Interviewer: The target is a DUF1508 domain-containing protein from Mycobacteriaceae: MRLKGAKHVDYAMKCNKWYKLRPGDYTFTTWVGDDQLTYRVVRQQDGWLLSRKVAGAGLLILGAPAKTLSEAQAVAEADAEVGL

The starting nanobody, numbered sequentially along its chain, is: QVQLQESGGGLVAAGGSLRLSCAASGNIFGIRIMGWYRQAPGKERELVASIYDYGRTNYADSVKGRFTISRDNAKNTVYLAMASLKPEDTAVYYCAAKVIVIRGGGSATAKPYSYWGQGTQVTVSS

Backbone model:
């Protein structure tokens, strides 16, 4: 795993750092083994849409838009931890 | 809200093969991991194999190279192909599904939750 000039996020350390790409657009990257999981929360008309991208597996929309940014981020964090 | 239906257990001679199936129904869109656990009499339940929605698999060391987990996303079904079976594989095999549950209210909290099947007996005769 390699982040170009950015902070390394380790699942075992449970890093909660969300990166703001721009207003209404946040990303969080973590790893399960060698698999890189990138979550993105984007503001839309009806809430905050959460998606997950895993190389080789494509993009998954993780449910209906959440009412708040915190709710969407919590779902992403729980999804990243589900494998324990 | 998730129901798991197991099938495929039974009696098989050592060295034989068996295929377990587990079909999920209900509110299945939250399922992130499905898998198989087993429990022999007097022993703790142990993970056998699991598969993430995106395809990552995990296996217990005792079954690596002999068992294969796979899934059919269209049917929401996971399979455990068991080959080169040994008497020590004798156990009740349980299907499990891990989902993400959202707790509403003022705190945005989501947590994993596990659903379990009723179990299917696998007996390997020597």

Designer: All structures and binding effects here are predicted by computation, not measured in a laboratory.

Interviewer: What does Y113Q do, in the binder's CDR3?

Designer: Predicted affinity rises, so this becomes the working design. Neither tyrosine nor glutamine holds a steady target contact, which suggests an indirect effect. Binder Ile33, Leu47 and Ser50 now pack against the target's terminal Leu84, while Ile33 and Pro112 leave target Val82.

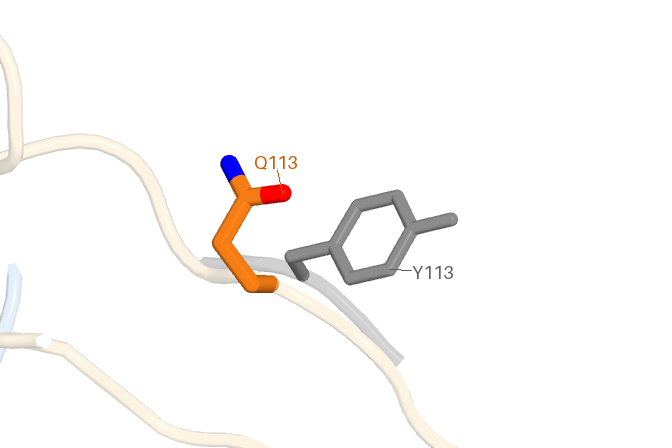
Y113Q has no target residue near enough to draw; close-ups show old side chains in gray, new ones in orange and target residues in blue. In every panel, a dashed line is a polar contact in that particular model; the text goes by what most predictions agree on, which may be fewer bonds.

Interviewer: And A110K, also in CDR3?

Designer: Predicted affinity is essentially unchanged, so Ala110 stays. Alanine sits against target helix residues Ala74 and Val75. Lysine keeps Val75 and forms a salt bridge with target Glu71, but gives up Ala74, and binder Ile100 loses some packing. These changes may cancel.

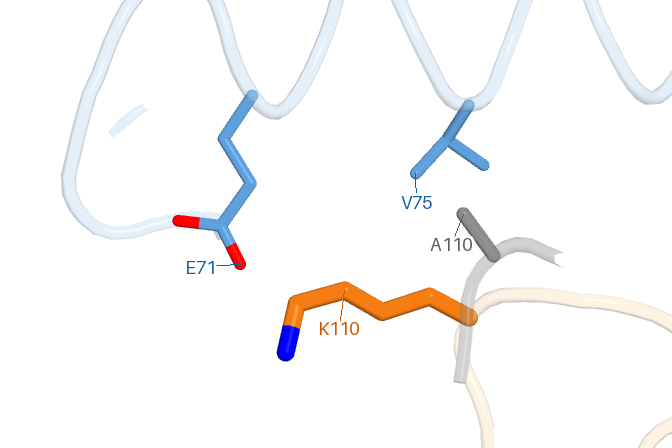
A110K with target Glu71 and Val75, the old binder laid onto the new pose.

Interviewer: What about R32K in CDR1?

Designer: It is computed to be unfavorable and is dropped. Both residues form a salt bridge with target Asp79, and both sit near the similarly charged target Arg52. Lysine trades packing on target Leu62 for Val82, and binder Lys98 and Ala110 each lose packing, so preserving the charge does not seem to preserve the fit.

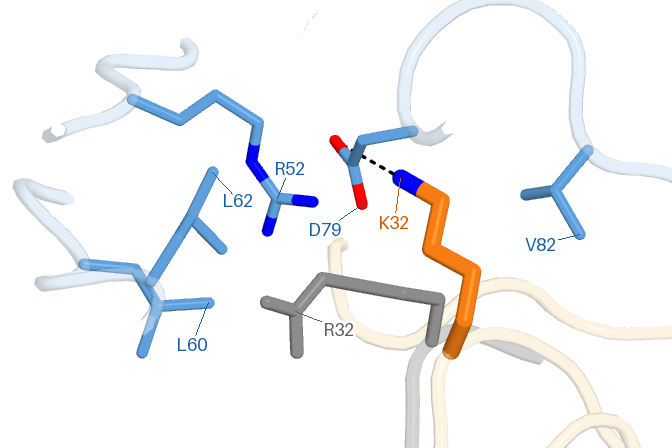
R32K among target Arg52, Leu62, Asp79 and Val82.

Interviewer: How does Y54N fare in CDR2?

Designer: It is a far poorer predicted binder. Binder Tyr54 lies against target Asp35, Leu37 and Val54, whereas the asparagine variant cannot be placed reliably on the target. A small amide probably cannot cover that partly hydrophobic strand surface as the ring does.

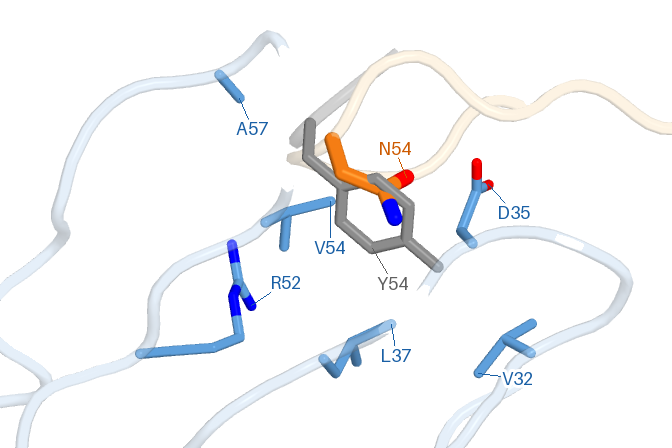
Y54N laid onto the earlier pose, near target Asp35, Leu37 and Val54.

Interviewer: And I33L/Y54D, spanning CDR1 and CDR2?

Designer: Predicted affinity falls steeply, with no dependable binding geometry. The working design's Ile33 packs against target Gly83 and Leu84. Aspartate at binder position 54 would remove the ring and bring negative charge near target Asp35, a plausible cost, though the substitutions cannot be separated here.

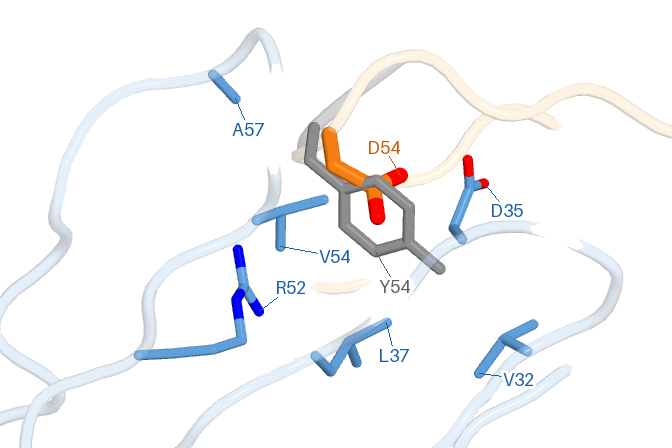
Y54D laid onto the earlier pose, near target Asp35, Leu37 and Val54.

Interviewer: What comes of R32N/P112V, in CDR1 and CDR3?

Designer: The modelled interface improves, and both join Y113Q in the working design. Binder Asn32 hydrogen-bonds to target Asp79 in place of the arginine's salt bridge, without putting positive charge beside target Arg52. Binder Val112 grazes target Val82, where proline had no steady contact. Relief of repulsion may help, but neither substitution is tested alone.

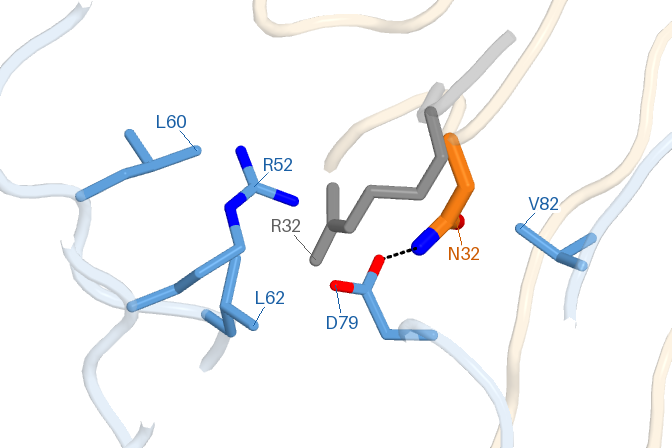
R32N with target Arg52, Leu62 and Asp79.

Interviewer: What about G35T/Y52R, in CDR1 and CDR2?

Designer: The pair is computed to be strongly unfavorable. Binder Tyr52 packs on target Val82 and hydrogen-bonds to its backbone; arginine instead engages target Asp79 through a salt bridge and a backbone hydrogen bond, close to the target's own Arg52. Binder Gly35 just brushes target Leu84. With threonine there, that touch disappears, as does binder Ile33's packing on Gly83 and Leu84. Either substitution could be responsible.

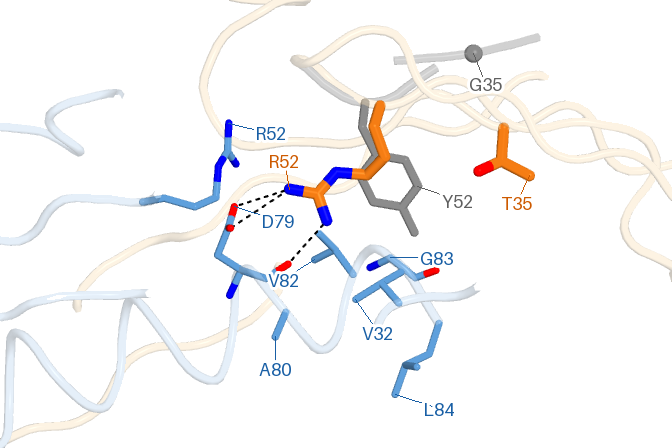
Y52R and G35T with target Arg52, Asp79, Val82 and Leu84.

Interviewer: And I33L by itself?

Designer: The modelled interface deteriorates sharply. Leucine touches the same target residues as isoleucine, Val82, Gly83 and Leu84, so its own contacts do not explain this. Binder Tyr54 and Ile102 each lose some packing, perhaps because the different branching shifts the binder.

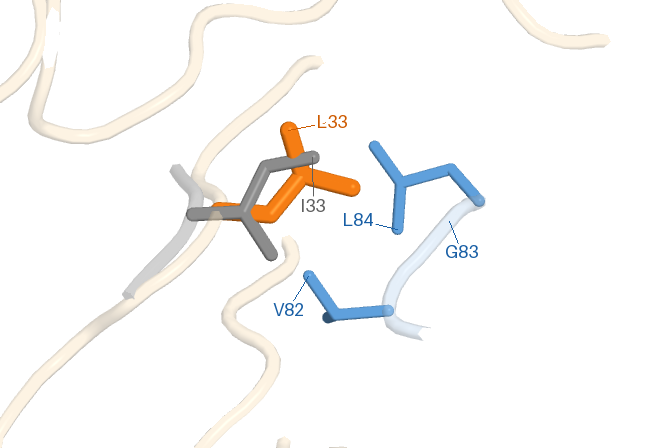
I33L against target Val82, Gly83 and Leu84.

Interviewer: What happens with R56W in CDR2?

Designer: Predicted affinity falls a long way, and no trustworthy pose emerges. Binder Arg56 forms a salt bridge with target Asp35, hydrogen-bonds to the backbone of target Val32 and packs on Val32 and Gly33. Tryptophan is uncharged and rigid, and presumably cannot reproduce that arrangement.

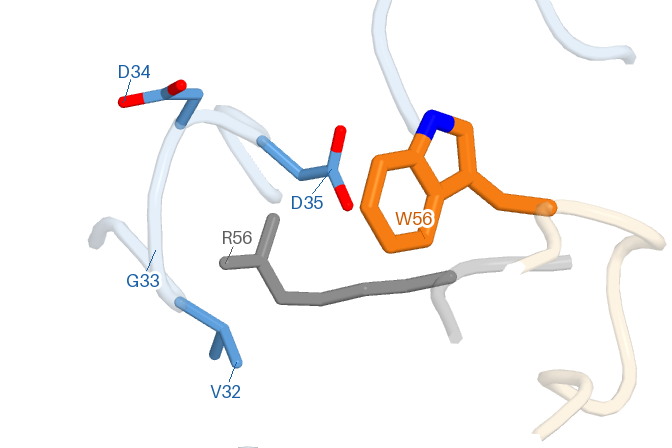
R56W beside target Val32, Gly33 and Asp35.

Interviewer: How about G35D in the binder's CDR1?

Designer: This design is a much poorer predicted binder, with its placement left uncertain. Glycine only skims target Leu84, and may matter by leaving room for it. That would also fit the earlier threonine design, and aspartate adds charge beside a hydrophobic side chain.

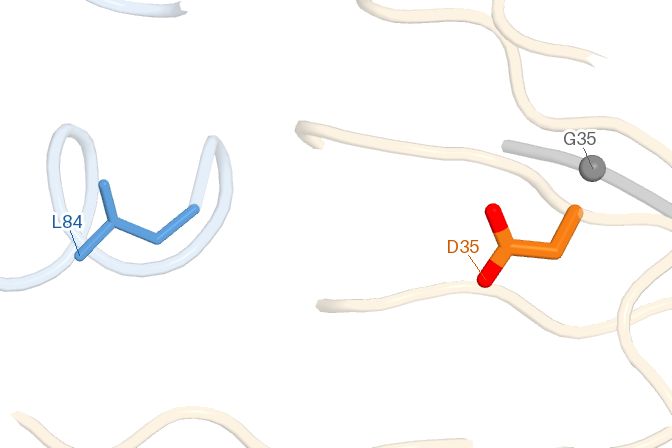
G35D near target Leu84.

Interviewer: And R56Y/G106A, in CDR2 and CDR3?

Designer: Together they are computed to be highly unfavorable. Binder Tyr56 still packs on target Val32 and Gly33, but the Asp35 salt bridge and the backbone hydrogen bond vanish. Binder Ala106 loses glycine's faint contact with target Glu71. As with tryptophan, losing arginine's polar contacts is a likely cause, although alanine may contribute.

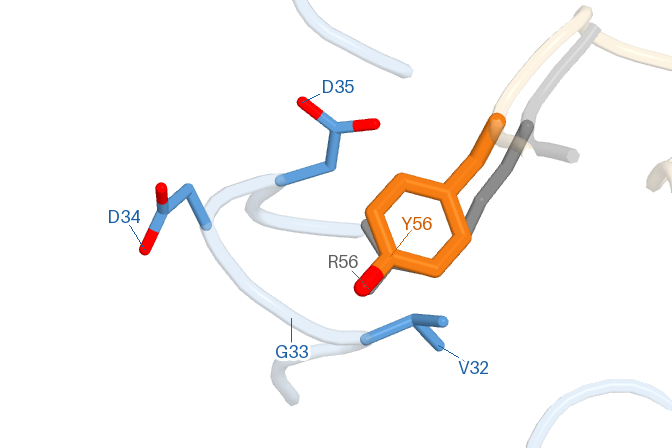
R56Y beside target Val32, Gly33 and Asp35.

Interviewer: What does Y52R/I100V give, in CDR2 and CDR3?

Designer: A better predicted binder, and the working design takes both. Binder Arg52 keeps tyrosine's packing on target Val82, moves its backbone hydrogen bond to Asp79 and adds a salt bridge there, despite the nearby target Arg52. Binder Val100 covers target Val75, Ala78 and Val82, just as isoleucine does. Credit cannot be divided, but Arg52 is compatible with an improved model, which casts suspicion on G35T in the earlier pairing.

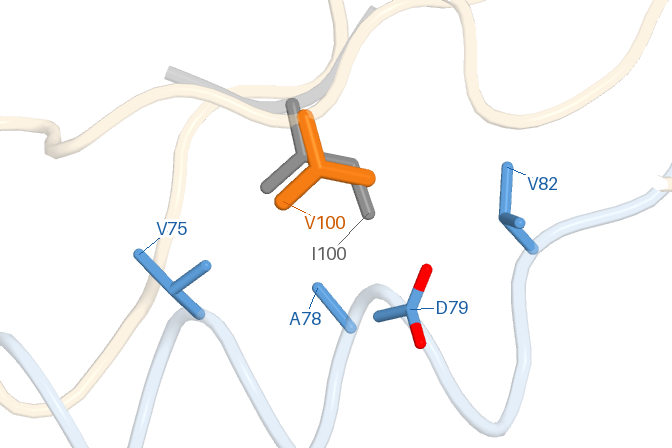
I100V against target Val75, Ala78 and Val82.

Interviewer: What about I33P in CDR1?

Designer: Predicted affinity falls heavily. Proline retains isoleucine's contacts with target Val82, Gly83 and Leu84, while binder Arg52 comes off Val82. The contacts say little about so large a drop; proline's constrained backbone may distort the loop.

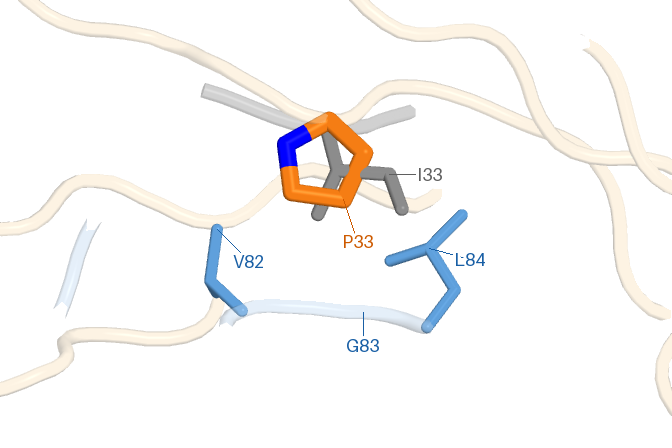
I33P against target Val82, Gly83 and Leu84.

Interviewer: And S50H/D53N, both in CDR2?

Designer: The modelled interface deteriorates greatly. Binder His50 packs on target Leu84 as serine does, while Asn53 reduces aspartate's salt bridge with target Arg52 to a hydrogen bond. Binder Arg52 also loses its salt bridge with target Asp79, and Arg56 its backbone hydrogen bond. The charge network seems to unravel, though histidine's bulk could share the blame.

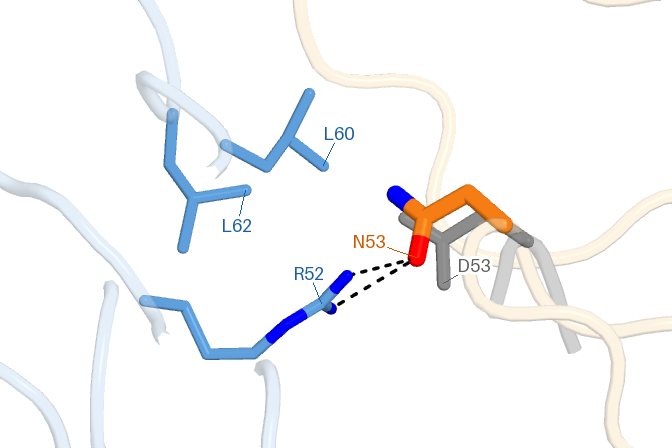
D53N near target Arg52, Leu60 and Leu62.

Interviewer: How does D53N/V100I compare?

Designer: It is a poorer predicted binder than the working design. Binder Asn53 hydrogen-bonds to target Arg52 and Asp79, avoiding aspartate's repulsion from Asp79 but sacrificing the salt bridge. Binder Ile100 packs on target Ala78 and Asp79, losing valine's hold on Val75 and Val82. Either change could account for the decline.

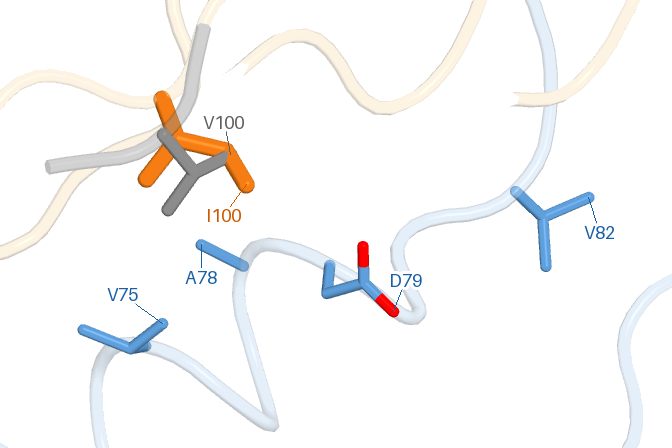
V100I with target Val75, Ala78, Asp79 and Val82.

Interviewer: What about Y54M in CDR2?

Designer: It is computed to be very unfavorable, and the complex has no reliable pose. Methionine is hydrophobic but flexible, so tyrosine's fit against target Asp35, Leu37 and Val54 probably depends on its broad, flat shape too.

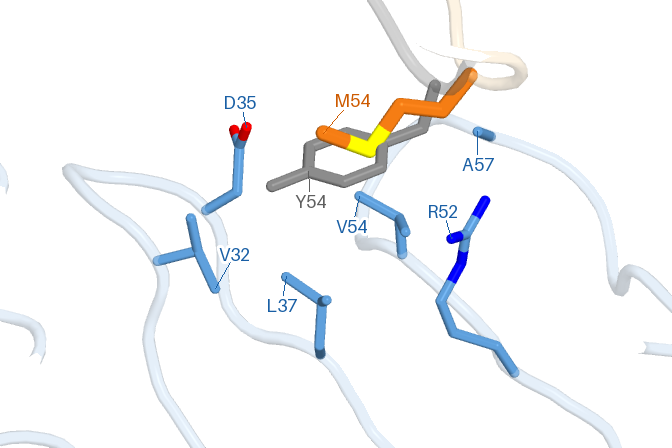
Y54M laid onto the earlier pose, near target Asp35, Leu37 and Val54.

Interviewer: And Y54H/S107T, in CDR2 and CDR3?

Designer: Predicted affinity falls markedly. Binder His54 hydrogen-bonds to target Asp35 and touches Val54, but no longer packs on Leu37. Binder Thr107 loses serine's light contacts with target Ser70, Glu71 and Ala74. The smaller ring may cover too little, consistent with the other replacements for Tyr54, though its effect is not isolated.

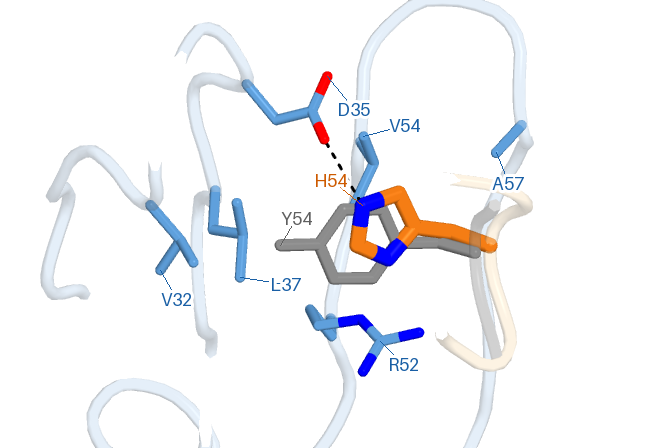
Y54H near target Asp35, Leu37 and Val54.

Interviewer: What does I33L do in the current working design?

Designer: The modelled interface deteriorates, though less severely than with the earlier I33L. Leucine keeps target Val82 and Gly83 but loses Leu84, as do binder Tyr37 and Ala96. Isoleucine's shape seems better suited to seating the target's tail.

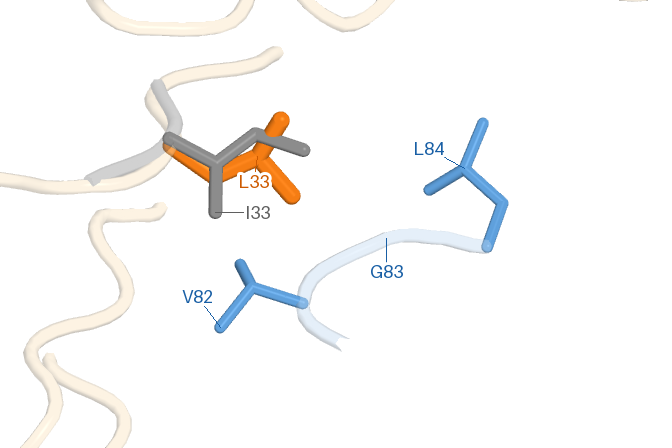
I33L with target Val82, Gly83 and Leu84.

Interviewer: Which design is best overall?

Designer: The one carrying R32N/Y52R/I100V/P112V/Y113Q, a far better predicted binder than the start, with a confidently modelled interface: QVQLQESGGGLVAAGGSLRLSCAASGNIFGINIMGWYRQAPGKERELVASIRDYGRTNYADSVKGRFTISRDNAKNTVYLAMASLKPEDTAVYYCAAKVVVIRGGGSATAKVQSYWGQGTQVTVSS

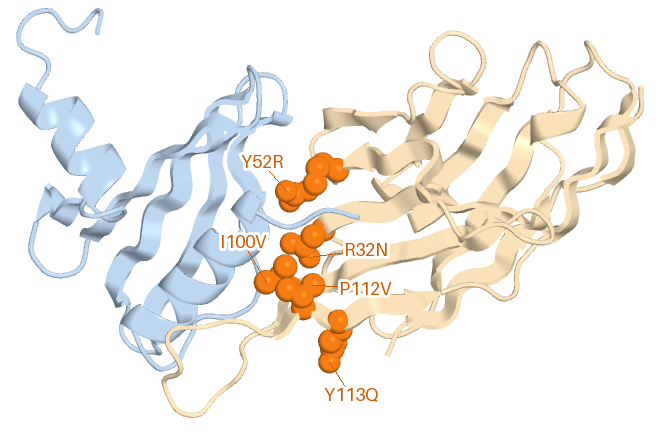
The final complex, with the target pale blue, the binder pale orange and side chains that differ from the start as orange spheres.

Interviewer: What does this target want from a binder?

Designer: The predictions favor a close fit around the target's tail, Val82 to Leu84, with isoleucine at binder position 33 and glycine at 35. Binder Tyr37, Leu47, Ser50, Ala96 and Lys98 complete the packing around Leu84. On the target's strands, they favor the broad ring of binder Tyr54 over Leu37 and Val54, and the positive, hydrogen-bonding Arg56 at target Asp35 and Val32.

Around target Asp79 and Arg52, the best model pairs them with binder Arg52 and Asp53, respectively, and has neutral Asn32 alongside, although those choices are only tested in combinations. Along the target helix it uses nonpolar binder Val100, Ile102 and Ala110, and an added salt bridge to Glu71 brings no predicted gain.

The predictions argue against leucine or proline at binder position 33, a side chain at 35, smaller or more flexible residues at 54, aromatics at 56 and, less certainly, removing the charge at 53.